# A nanobody against a clostridial YARHG domain-containing protein

The target was a YARHG domain-containing protein from an unclassified Clostridium.

Target sequence: MIFGLLYHQKSSDTYLSKEQIQSLNNYQLGIARNEIYARHGYIFKVEQFRKYFESQSWYVPKYSNQSSISLNSIEEYNIKLIKDEEDRRGIQW

Starting nanobody, numbered sequentially like the target: QVQLQESGGGLVQAGGSLRLSCAASGSRLSDYYTTWYRQAPGKQREWVATMTSTGSIFYASSVEGRFTLSRDNAKNTVYLQMNSLKPEDTAVYYCNLRKDDEEYWGQGTQVTVSS

Co-folded model of the target and the binder:
Amino acid sequence: MIFGLLYHQKSSDTYLSKEQIQSLNNYQLGIARNEIYARHGYIFKVEQFRKYFESQSWYVPKYSNQSSISLNSIEEYNIKLIKDEEDRRGIQW
Amino acid sequence: QVQLQESGGGLVQAGGSLRLSCAASGSRLSDYYTTWYRQAPGKQREWVATMTSTGSIFYASSVEGRFTLSRDNAKNTVYLQMNSLKPEDTAVYYCNLRKDDEEYWGQGTQVTVSS
Repeated sequence: MIFGLLYHQKSSDTYLSKEQIQSLNNYQLGIARNEIYARHGYIFKVEQFRKYFESQSWYVPKYSNQSSISLNSIEEYNIKLIKDEEDRRGIQW
Repeated sequence: QVQLQESGGGLVQAGGSLRLSCAASGSRLSDYYTTWYRQAPGKQREWVATMTSTGSIFYASSVEGRFTLSRDNAKNTVYLQMNSLKPEDTAVYYCNLRKDDEEYWGQGTQVTVSS
């Protein structure tokens, strides 16, 4: 199942499943959650994510605070789903 | 301590130009993302333009082609050249600096475009 930049809009308009999330490695999981914020122009604090998204041709850096970003209900659900899996794996970014 | 001073606002007729300045003290501007926002009365703060620490520049679609962002490192100042101004550009303009966990705001400068 393809998940990532080719289908970057999917996490904004489709509910993801635990099965989809659990198939991702740790790096893919971090990118998947942070991609939602990147589509809204979040300027990342964590260097790994900041450099990754700055290299993406679609990324437009706009906001320094996540509170400036308005997420829809699907995005909020998907972020929580991914964050819960990160927590389950013990991932520290 | 880092401080920002915006200047260059004022009253101008539609079609006119203004140049806003964001001068920093206490840190080098080139180490930061520099972002301009604007807020009209009763509206949400709106993103205008960003210069990254590596010098890449991005504009909101509503201002692209009319506004130009530039930096003078010797004066530690970022400029927003605003041409072909429209009444809908009327707002308080804010300069923001961001690096890692550091974020600083200026106090804002008023731009009023009369028809």

All structures and binding effects here were computed rather than measured, and may be mistaken.

## The binder face opposite target I43 and P61

The first candidate changed T to I at binder position 35, in CDR1, and came out far behind the starting design in the prediction. T35 had only grazed target I43 and K62, yet the mutant could not be placed reliably. There may have been little room for a larger side chain.

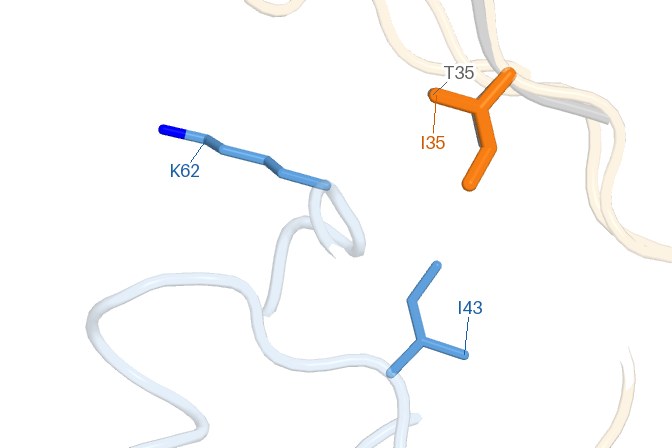
T to I at position 35 overlaid on the earlier pose near target I43 and K62, with the old side chain gray, the new one orange and target residues blue. These views use one predicted model apiece and draw its polar contacts as dashes; some don't hold up in repeat predictions, and the text doesn't count them.

With T to L at position 35, predicted affinity also fell sharply, and again no dependable complex emerged. Both replacements added bulk and removed a hydroxyl, suggesting that this site needed threonine's small size, its polarity or both.

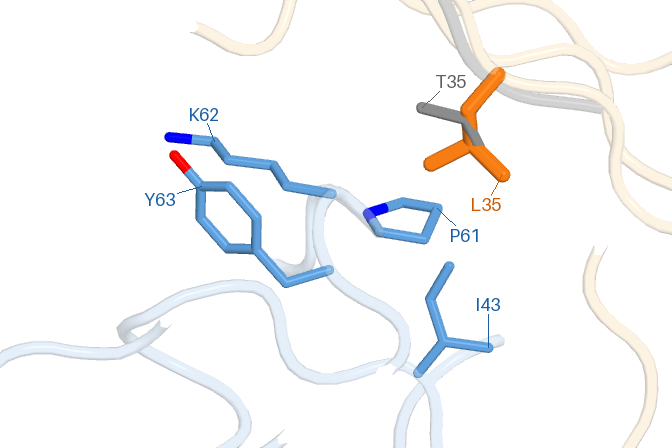
T to L at position 35 overlaid on the earlier pose near target I43, P61, K62 and Y63.

The next candidate paired T to E at position 52, in CDR2, with R to K at position 98, in CDR3, and was far inferior by the score. T52 had brushed target P61. R98 had hydrogen-bonded to the backbone of target I43 and S64 while lying against S64 and the like-charged K45. Lysine kept that charge with less hydrogen-bonding capacity, and glutamate brought charge toward a proline ring. Either could have hurt, but the pose was too uncertain to tell.

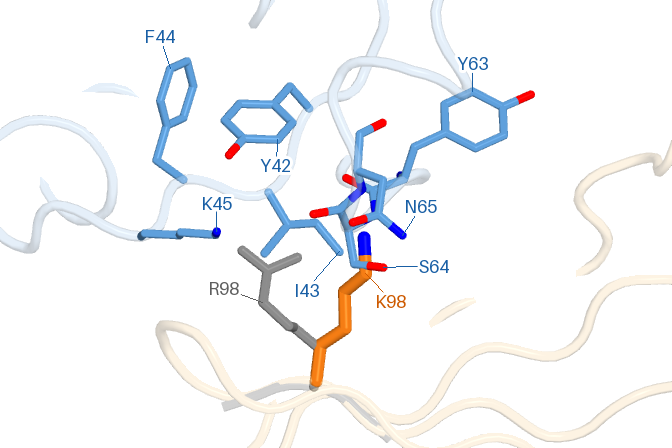
R to K at position 98 overlaid on the earlier pose near target I43, K45 and S64.

F to I at position 58, in CDR2, together with D to E at position 101, in CDR3, was predicted to be very harmful. F58 had rested against target V60 and P61, while D101 had only skirted target K45. The mutant had no trustworthy pose. Losing a flat ring from a nonpolar patch was a plausible cause, though the pairing left that open.

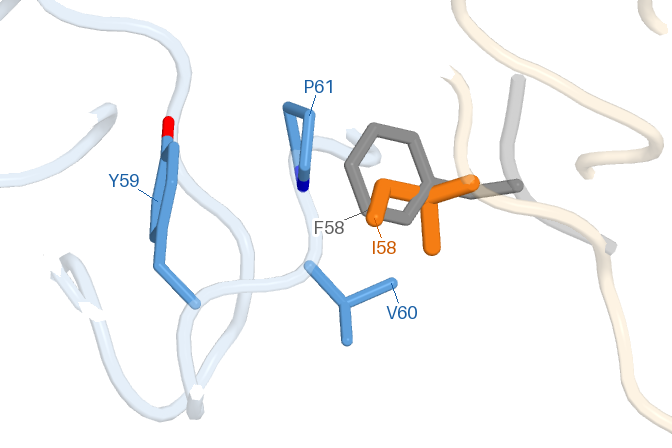
F to I at position 58 beside target Y59, V60 and P61.

Changing Y to Q at position 33, in CDR1, made the modelled interface deteriorate badly. Y33 had lain against target I43 and P61 and hydrogen-bonded to target E54, and without it the binding geometry became uncertain. Glutamine can form hydrogen bonds, but probably could not replace the ring's surface and reach.

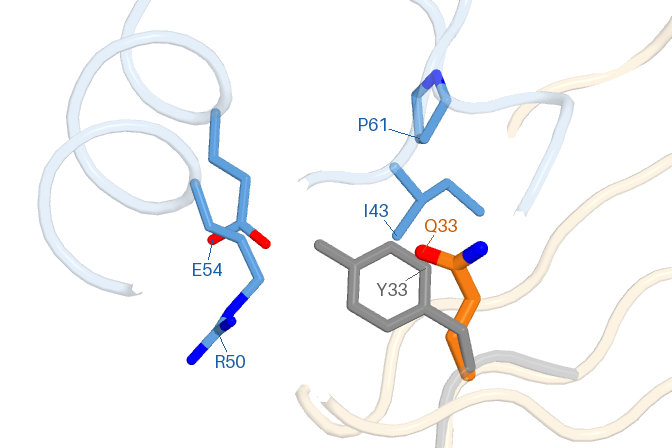
Y to Q at position 33 overlaid on the earlier pose near target I43, R50, E54 and P61.

A candidate with F to L at position 58 and D to N at position 101 came out far behind in the prediction. It gave up the ring on target V60 and P61 and the charge near target K45, and no convincing placement was found. Neither loss could be singled out, and the starting design remained the running best.

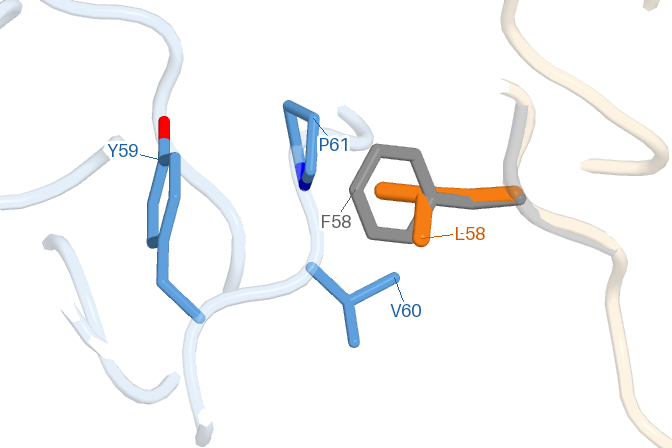
F to L at position 58 overlaid on the earlier pose near target Y59, V60 and P61.

## CDR3 beside target K45 and R50

With R to V at position 98, predicted affinity rose. Valine gave up arginine's backbone hydrogen bonds and kept only the contact with target S64, but it also removed a positive charge from beside target K45. Relief of that repulsion probably outweighed the lost bonds, a benefit the earlier lysine could not have offered. This candidate became the running best.

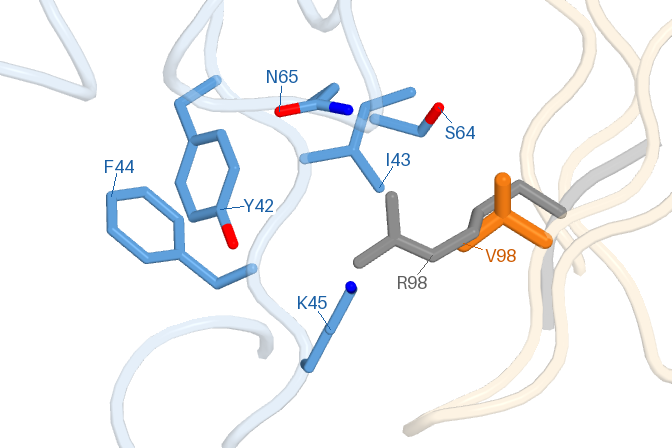
R to V at position 98 near target I43, K45 and S64.

K to R at position 99 left the prediction essentially level. Neither side chain made lasting contact with the target, so a swap that preserved the charge had little to act on. K99 stayed.

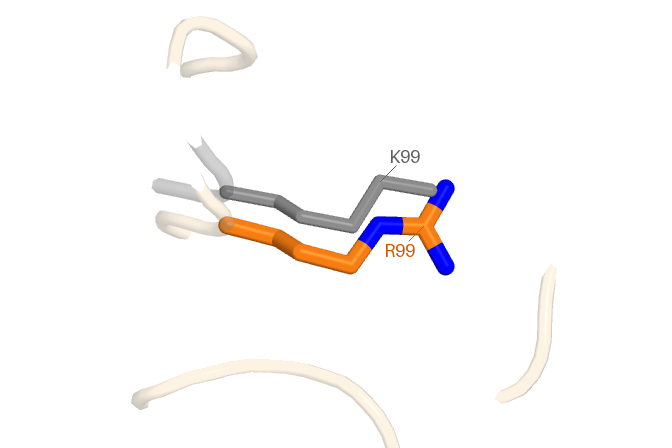
K to R at position 99, with no target residue close enough to draw.

The modelled interface improved with L to I at position 29, in CDR1, plus D to G at position 100. Position 29 had no persistent target contact before or after. D100 had formed a salt bridge with target R50, whereas glycine only skimmed target K45, so the contacts did not explain the gain. Glycine may have let the loop settle more comfortably, or I29 may have acted indirectly. Both mutations entered the running best.

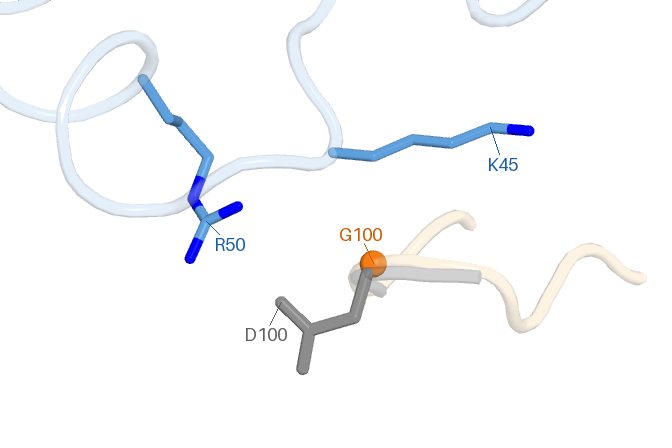
D to G at position 100 near target K45 and R50.

## CDR2 and CDR3 along target P61, E54 and K45

T to L at position 52 was predicted to be harmless but brought no clear gain. Leucine lay against target E54 and P61, where threonine had only brushed P61. The site evidently had room for a larger nonpolar group, though extra contact alone was not enough. T52 was retained.

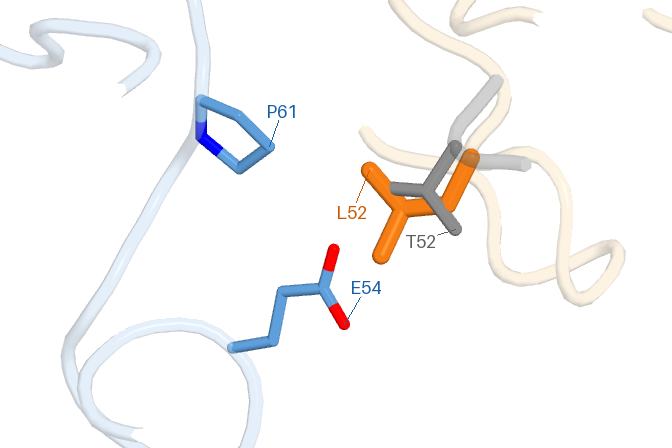
T to L at position 52 beside target E54 and P61.

Predicted affinity fell steeply with T to M at position 50, in CDR2. T50 had sat against target P61 and hydrogen-bonded to its backbone; the mutant had no reliable arrangement on the target. Methionine lacks the hydroxyl and is longer, so it probably both lost the bond and crowded the site.

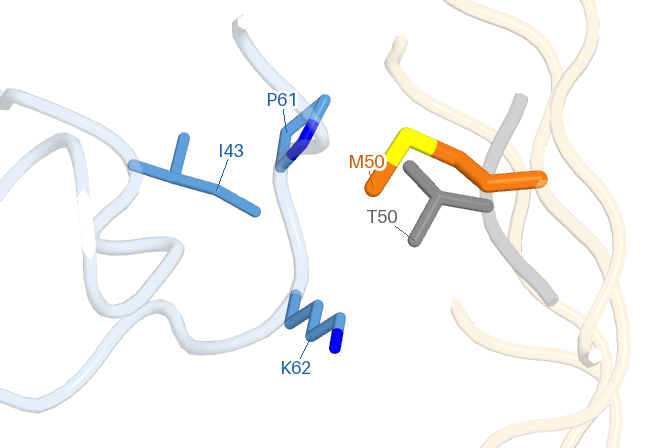
T to M at position 50 near target I43, P61 and K62.

Combining T to S at position 54, in CDR2, with D to L at position 101 made no appreciable difference by the score. Serine lost threonine's faint contact with target E54. In the running best, D101 had formed a salt bridge with target K45, and leucine instead leaned against that lysine. Nonpolar contact may have compensated for the lost charge pair. Neither mutation was kept.

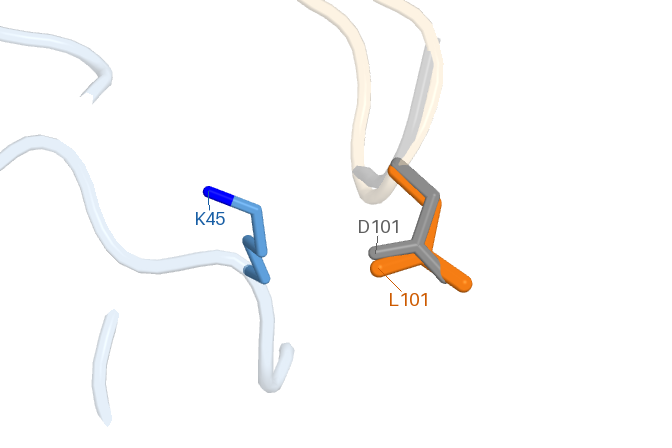
D to L at position 101 beside target K45.

G to R at position 100 with D to N at position 101 was predicted to be strongly harmful. The salt bridge to target K45 disappeared, and both new residues made only glancing contact with it. Since the previous candidate had tolerated losing that bridge, the likelier problems were a positive charge near target K45 and R50 or the loss of glycine's flexibility, though neither was isolated.

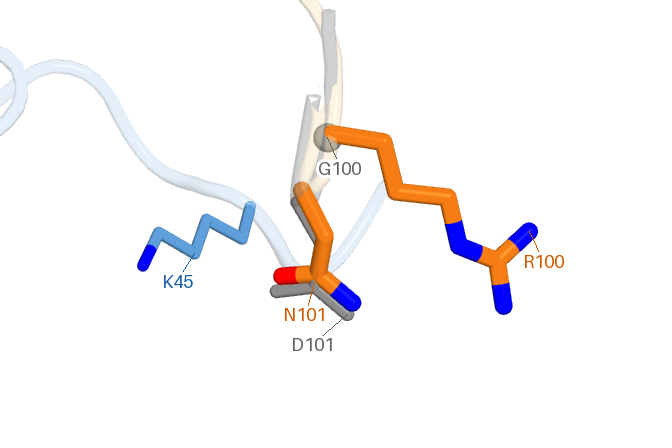
G to R at position 100 and D to N at position 101 beside target K45.

## The flanks at target V60, S64 and E54

F to W at position 58 was far inferior by the score. Tryptophan still lay against target V60 and P61, so the contacts alone did not account for the drop. This single mutation suggested that aromatic character was insufficient and that phenylalanine's size and shape mattered.

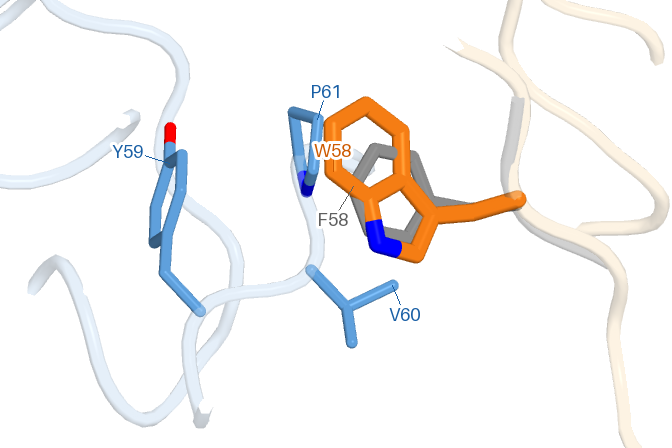
F to W at position 58 beside target Y59, V60 and P61.

A candidate with V to Y at position 98 and E to H at position 103, both in CDR3, came out behind in the prediction. Y98 added contact with target I43 and a hydrogen bond to its backbone, while H103 kept the hydrogen bond to target S64 and nestled against it. Elsewhere, binder D101 gained packing against target K45, but binder Y33 lost its packing against target E54. The bulkier pair may have nudged the binder out of its better fit.

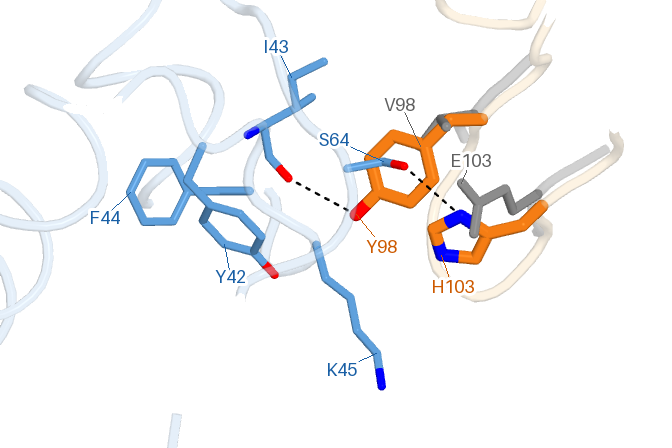
V to Y at position 98 and E to H at position 103 near target I43, K45 and S64.

T to I at position 52 together with S to R at position 56, both in CDR2, was predicted to be helpful. I52 settled against target E54 and P61. Binder S56 had made no lasting contact, whereas R56 lightly reached target E54, Q56 and S57. Leucine had made similar contacts at position 52 without benefit, so the gain might have reflected isoleucine's branching, arginine's attraction to E54, or both. The pair joined the running best.

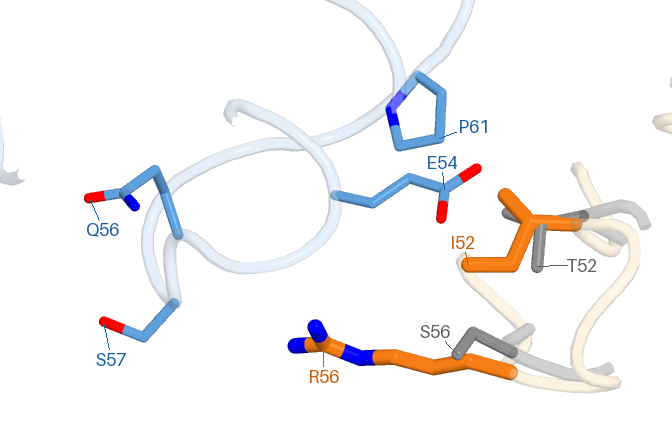
T to I at position 52 and S to R at position 56 near target E54, Q56, S57 and P61.

With F to L at position 58 and G to A at position 100, the modelled interface deteriorated greatly. Leucine still met target V60 and P61, and alanine grazed target K45 and R50 just as glycine had. The unchanged partners offered no explanation, but a poorer fit without the ring or a stiffer loop could have been responsible.

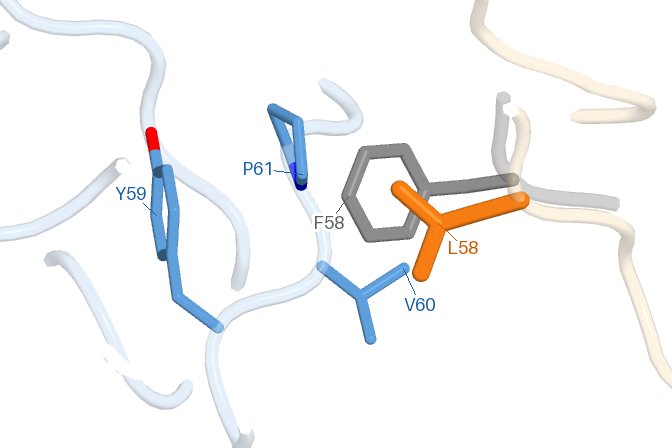
F to L at position 58 beside target Y59, V60 and P61.

## What this target wants

The overall best design carried I29, I52, R56, V98 and G100. It was far superior to the start by the score, with a confidently modelled interface.

Final sequence: QVQLQESGGGLVQAGGSLRLSCAASGSRISDYYTTWYRQAPGKQREWVATMISTGRIFYASSVEGRFTLSRDNAKNTVYLQMNSLKPEDTAVYYCNLVKGDEEYWGQGTQVTVSS

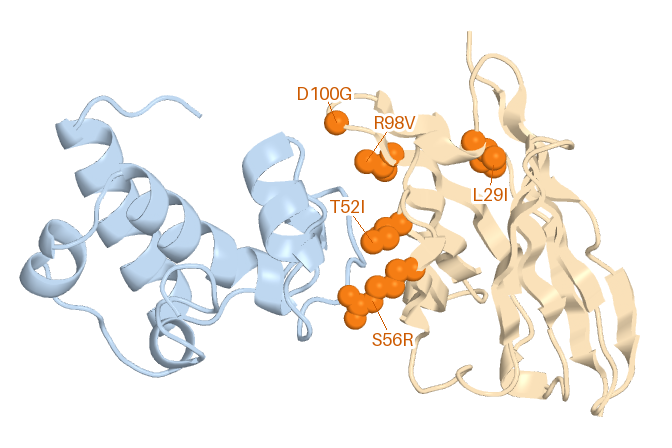
The final complex, with the target pale blue, the binder pale orange and side chains that differ from the start as orange spheres.

The predictions favored close packing around the target loop from V60 to S64. Binder Y33 supplied a ring against target I43, R50, E54 and P61 and a hydrogen bond to E54. Binder T50 offered a small side chain that bonded to the P61 backbone, and F58 covered V60 and P61. Framework Y37 and W47, never varied, met target K62 and Y63, with Y37 bonding to the K62 backbone.

At the edges, the predictions favored a compact, uncharged residue at binder position 98 against target S64, to which E103 also hydrogen-bonded. Nonpolar I52 with positive R56 near target E54, and G100 with I29, were favored only as pairs.

The predictions argued against bulkier nonpolar residues at binder positions 35 and 50, losing the ring at 33, replacing F58, and positive charge near target K45. Extra hydrogen bonds and salt bridges did not by themselves promise higher predicted affinity.